# Interface changes in a minibinder against the Ras-associating domain of human Rap guanine nucleotide exchange factor 2

Target sequence: PDQVLRVFKADQQSRYIMISKDTTAKEVVIQAIREFAVTATPDQYSLCEVSVTPEGVIKQRRLPDQLSKLADRIQLSGRYYLKNNME

Starting binder: MKRKMSIKELKEKIKAEIEEQGVGKDIEKAYKIAKNIFKANGVEDIDEALDIFFEVWMSFKAQQ

Folding the sequences together gives this model.
């Protein structure tokens, strides 16, 4: 079943992006660029994840473009933002 | 009985302390500051804490 991923950008605005099991991080970037009406190519942005491990350690990770099954990561308390690769 | 800050007050306190210590580019150190403040103010739910911290963290990215 489809789920939504909330994606932020640097000014703290956010949009909800529809995802399925096969939706990749790159596809989320493409849709987020469209939803935010950002004038850019998808190559200029990455999807980044901030999460806290069960041990209480925070991690920030740029997701590989081909990574899928993002719904499973949402259930693990991930938070997501659109990172400009030049920043 | 403990005095709970509003979410706005928590964010402002966390942001100010991260700025004071100059760790706005070091997420691990910044989060350690936030954890101490959450503990002192009774924020125990990890999802709530991460939501609060994440919003503060994003404000540092907006400034840089």
């Amino acid at each position: 079943p489809d789920q939504v991923l909330r994606v932020f950008k640097a000014d703290q605005q956010s949009r909800y992006i529809m995802i399925s099991k096969d939706t990749t991080a790159k596809e989320v970037v493409i849709q987020a660029i469209r939803e935010f009406a950002v004038t850019a190519t998808p190559d200029q942005y990455s999807l980044c994840e901030v999460s806290v491990t069960p041990e209480g350690v925070i991690k920030q990770r740029r997701l590989p473009d081909q990574l899928s099954k993002l719904a499973d990561r949402i259930q693990l308390s991930g938070r997501y933002y659109l990172k400009n690769n030049m920043e | 009985m403990k005095r709970k800050m509003s979410i706005k007050e928590l964010k402002e306190k966390i942001k100010a302390e991260i700025e004071e210590q100059g760790v706005g580019k070091d997420i691990e150190k910044a989060y350690k500051i936030a954890k101490n403040i959450f503990k002192a103010n009774g924020v125990e739910d990890i999802d709530e804490a991460l939501d609060i911290f994440f919003e503060v963290w994003m404000s540092f990215k907006a400034q840089q």

All structures and outcomes were computed, and none was confirmed by experiment.

## Helix 3 and the target's strands

Computed against the starting binder, D47Q+A62G was neutral for binding and was not retained. In binder helix 3, Gln47 kept the hydrogen bonds of Asp47 to target Ser77 and Arg79, and replaced the salt bridge to Arg79 with another hydrogen bond, suggesting that the charge was dispensable. Binder Gly62, like the alanine, only grazed target Ala10.

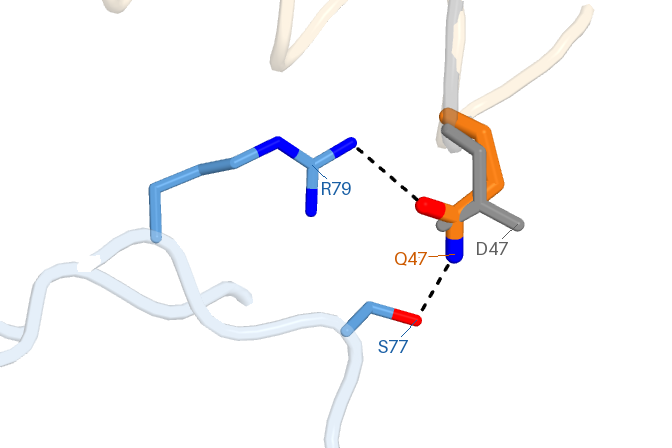
D47Q beside target Ser77 and Arg79, with the old side chain gray, the new one orange and target residues blue. The close-ups each come from a single predicted structure, whose polar contacts are dashed; the discussion ignores those that don't recur across predictions.

Introducing Y31M+S59Y+K61F brought a decline in predicted binding. In binder helix 2, Met31 still lay against target Val52 and Ile58. In helix 3, Tyr59 reached target Asp11 and Gln12, but Phe61 lost the lysine's contact with target Tyr81. The binder shifted, and its Ile27 left target Val50 and Gln60, losses that may have outweighed the gains.

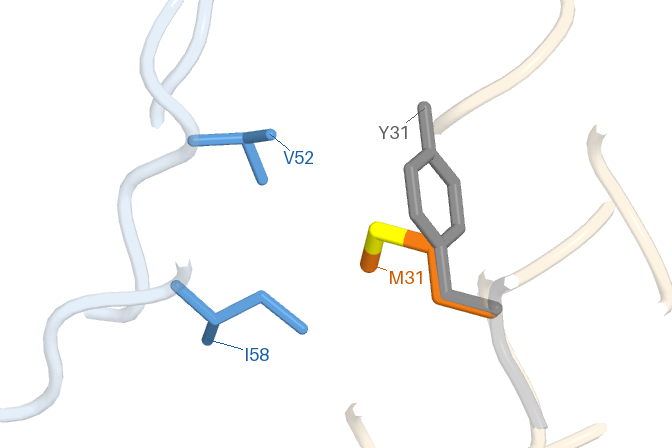
Y31M beside target Val52 and Ile58, with the old binder superimposed on the new pose.

The binder bearing E28L+M58Q+K61N was predicted to engage the target far less tightly than the running best. Binder Glu28 had only brushed the target, whereas Met58 and Lys61 had rested on target Tyr81. Polar amides may cover that ring poorly, although the complex was too uncertain to interpret.

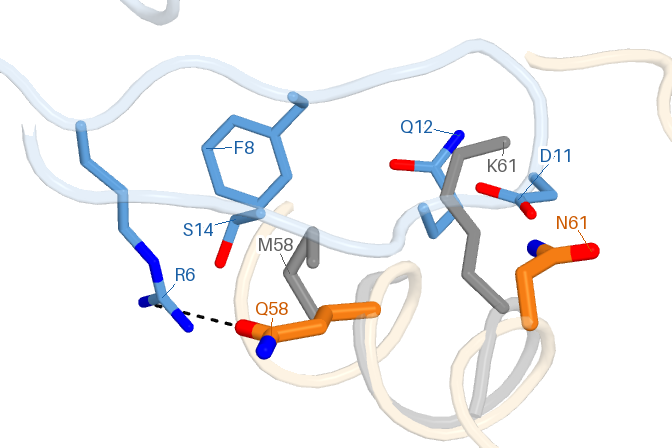
M58Q+K61N with target Arg6, Phe8, Asp11, Gln12 and Ser14, the old binder superimposed on the new pose.

Predicted affinity for D47Y+L50F+F54E+W57T was severely compromised, and no reliable placement emerged. All four replaced side chains of helix 3 had touched the target. Binder Phe54 had sat among target Phe8, Val50, Arg79 and Tyr81, and burying a carboxylate in this largely hydrophobic patch was a plausible cause, though not an isolated one.

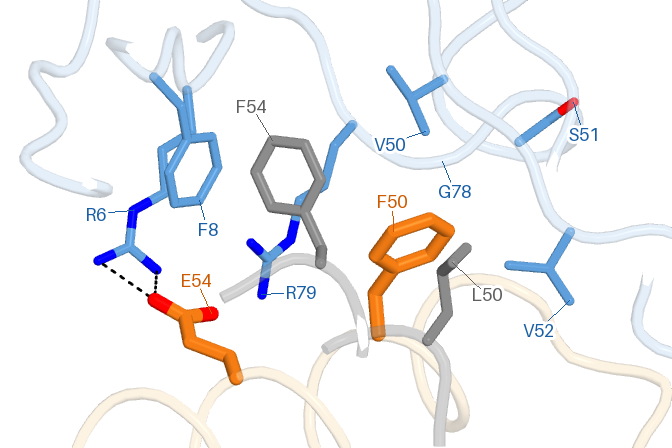
L50F+F54E with target residues including Phe8, Val50, Val52 and Arg79.

Between I27L+D47E+L50F+E55L and the running best, modelled binding was a tie. Binder Leu27 traded target Val50 for Lys59, Phe50 spread across target Val50 to Val52, and Leu55 reached target Phe8 and Gln12. Binder Glu47 lost the aspartate's polar contacts, perhaps cancelling the added packing.

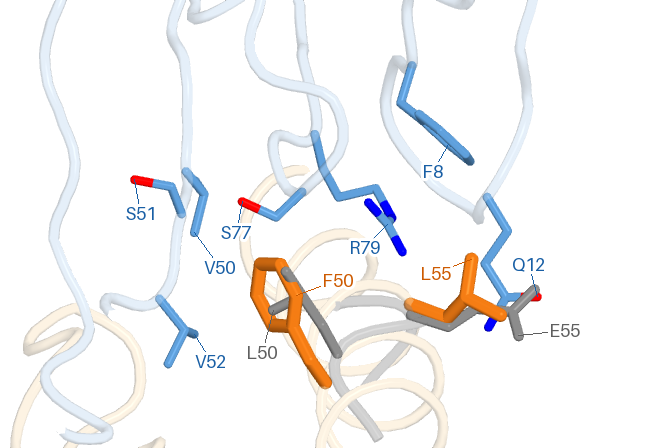
L50F+E55L with target residues including Phe8, Gln12, Val52 and Arg79.

Computed against the running best, E28Y+D47Q+D51E+K61L left binding about level. Binder Tyr28 settled on target Ile58, and Glu51 preserved the aspartate's salt bridge to target Arg79. Binder Gln47 and Leu61, however, made only glancing contacts, so gains and losses may have balanced.

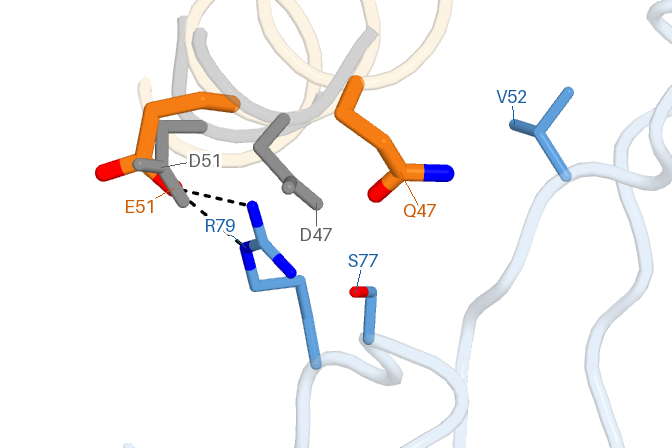
D47Q+D51E beside target Val52, Ser77 and Arg79.

Introducing L50W+W57T+S59Y+K61M lowered predicted binding. Binder Trp50 and Met61 touched more of the target than their predecessors, while Tyr59 remained peripheral. Binder Thr57 lost the tryptophan's hydrogen bond to target Gln60, and Ile27 and Lys35 also lost contacts. Added bulk at position 50 apparently could not compensate.

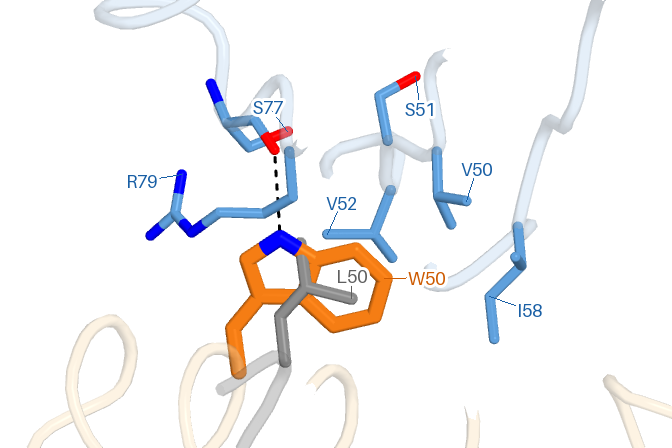
L50W with target residues including Val50, Val52, Ile58 and Ser77.

## The two ends of the contact surface

The binder bearing E20A+A62G was predicted to hold about as tightly as the running best, which was still the starting sequence. Position 20, in binder helix 1, made no lasting target contact with either side chain, and Gly62 merely skimmed target Ala10 and Asp11.

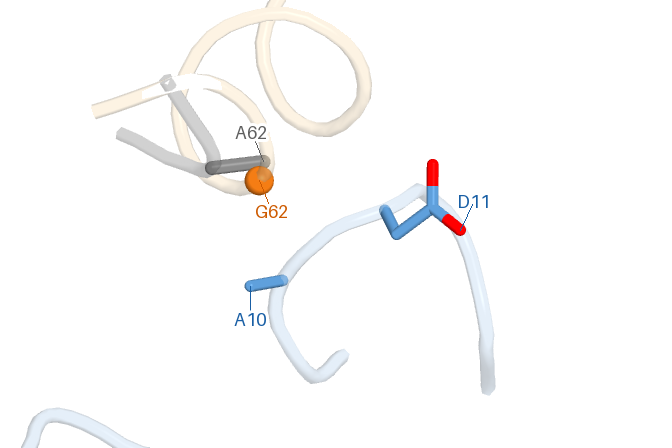
A62G beside target Ala10 and Asp11.

Predicted affinity for I27L+D47Q+K61L+A62G was improved, and this design became the running best. Binder Leu27 kept the isoleucine's contacts with target Val50, Ile58 and Gln60 and added Lys59. Binder Gln47 hydrogen-bonded to target Ser77 and Arg79, Leu61 offered target Tyr81 an uncharged surface, and Gly62 formed a backbone hydrogen bond with target Ala10. Each change had already appeared in a neutral design, so the benefit probably depended on the combination.

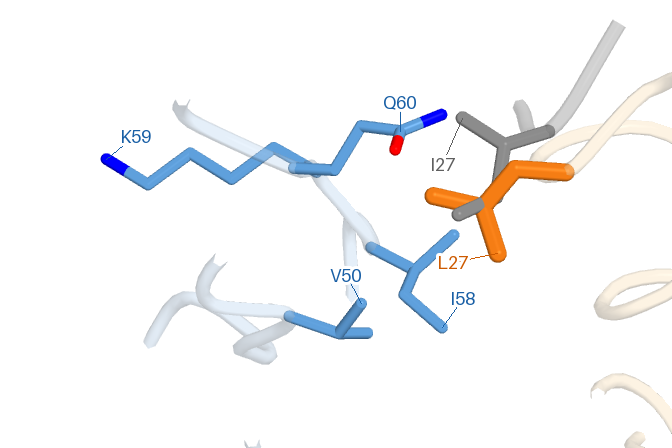
I27L beside target Val50, Ile58, Lys59 and Gln60.

Between M1S+L27P+Q47E and the new running best, the predicted advantage lay heavily with the running best. Binder residue 1 stayed off the interface. Pro27 kept only target Gln60 of the leucine's four partners, and Glu47 lost the glutamine's side-chain hydrogen bonds. Glu47 had been tolerated in an earlier combination, which cast suspicion on the proline, a short residue that can distort helices.

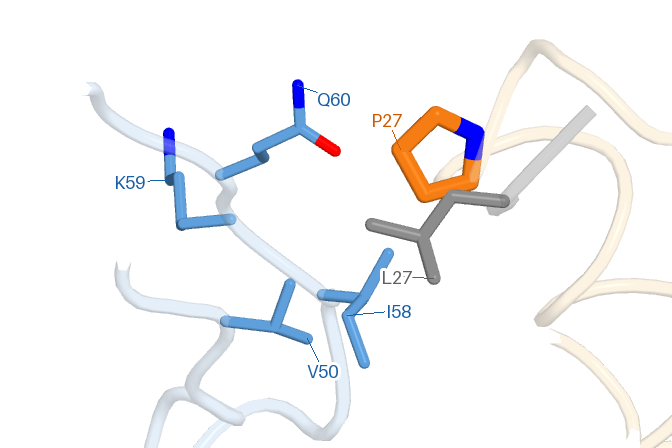
L27P beside target Val50, Ile58, Lys59 and Gln60.

## The rim, the core and the scaffold behind them

Computed against the running best, E12V+I46L was slightly positive for binding, and both changes were carried forward. In binder helix 3, Leu46 kept the isoleucine's contact with target Val52 and also reached Pro54, plausibly extending the hydrophobic rim. Position 12 in helix 1 had no persistent target contact, but an indirect contribution could not be excluded.

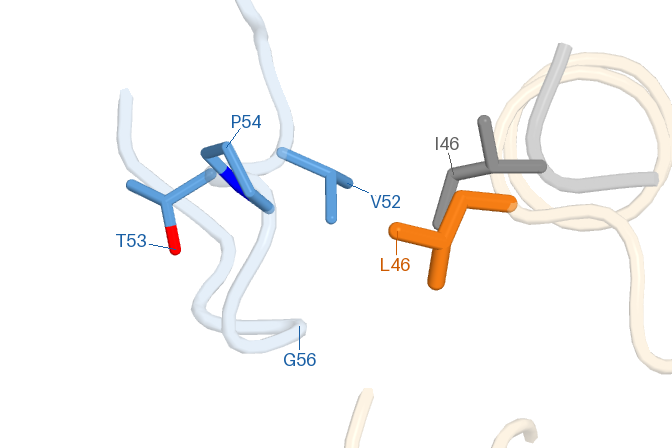
I46L beside target Val52, Thr53, Pro54 and Gly56.

Introducing M1S+E9Q+G22N+G24S weakened predicted binding. None of these binder positions held the target before or after, so their contacts offered no explanation. Replacing two loop glycines may have disturbed the neighbouring helix, where Leu27 lost target Val50.

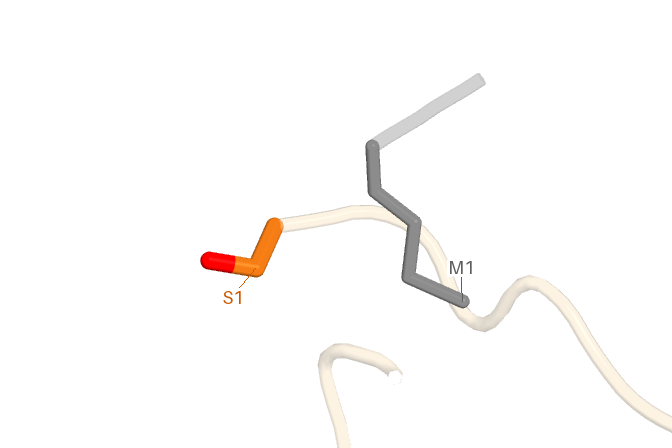
M1S, with the old binder superimposed on the new pose and no target residue near enough to draw.

The binder bearing E28M+F54D+W57H+S59Y was expected to bind far less tightly than the running best and could not be placed with confidence. Binder Glu28 and Ser59 had been peripheral, whereas Phe54 and Trp57 had both leaned on target Tyr81. An acid at position 54 was again suspect, but on both occasions Trp57 had been replaced too.

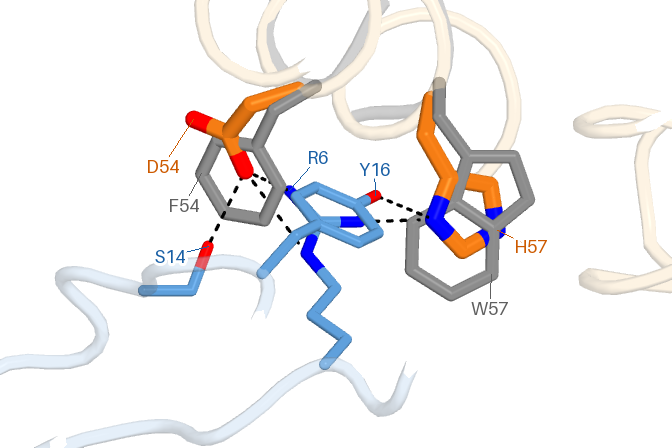
F54D+W57H with target Arg6, Ser14 and Tyr16, the old binder superimposed on the new pose.

Predicted affinity for I7T+E9Q was essentially unaltered, and the running best stood. Consistent with this, neither position in binder helix 1 made sustained contact with the target before or after.

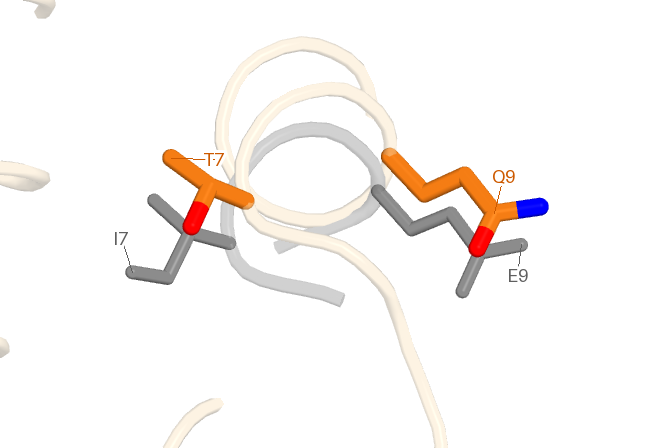
I7T+E9Q, with no target residue near enough to draw.

Between M1S+A30S+D51E and the running best, a slight predicted advantage went to the variant, which was retained. Binder Glu51 kept the salt bridge to target Arg79 with a longer side chain, while positions 1 and 30 remained out of contact. Elsewhere, binder Glu55 gained a salt bridge to target Arg6, and Leu61 and Gly62 engaged target Ala10. These adjustments may explain the gain, but no single change could be credited.

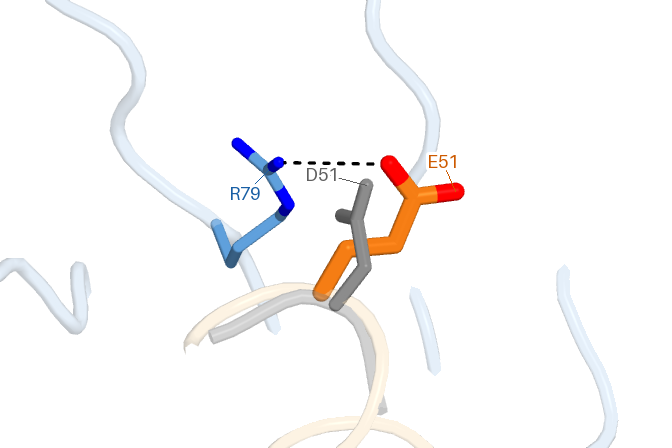
D51E beside target Arg79.

## The interface as a whole

This last design was the best overall, with a confidently modelled interface and far better predicted binding than the starting binder.

Final binder: SKRKMSIKELKVKIKAEIEEQGVGKDLEKSYKIAKNIFKANGVEDLQEALEIFFEVWMSFLGQQ

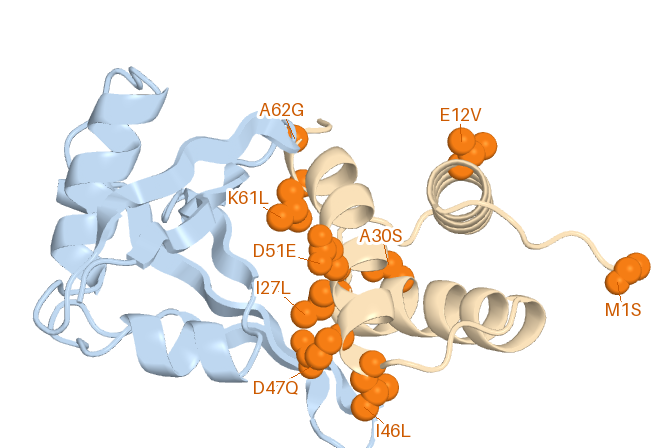
The final complex, with the target pale blue, the binder pale orange and side chains that differ from the start as orange spheres.

The predictions favored a hydrophobic binder face laid across the target's strands. At its centre, aromatic Phe54 met target Phe8, Val50 and Tyr81, with the large nonpolar side chains of binder Trp57, Met58 and Leu61 also covering that tyrosine. Binder Leu27, Tyr31 and Phe53 gathered on target Ile58, and leucines at binder positions 46 and 50 covered target Val52.

Around this face, the favored arrangement placed an acid at binder position 51 against target Arg79, a hydrogen-bonding glutamine at 47 beside target Ser77, and glycine at 62 against target Ala10. Although changes were only tested in combination, the predictions argued against an acid at 54 together with loss of Trp57, polar amides at 58 and 61, proline at 27, and replacement of the loop glycines at 22 and 24.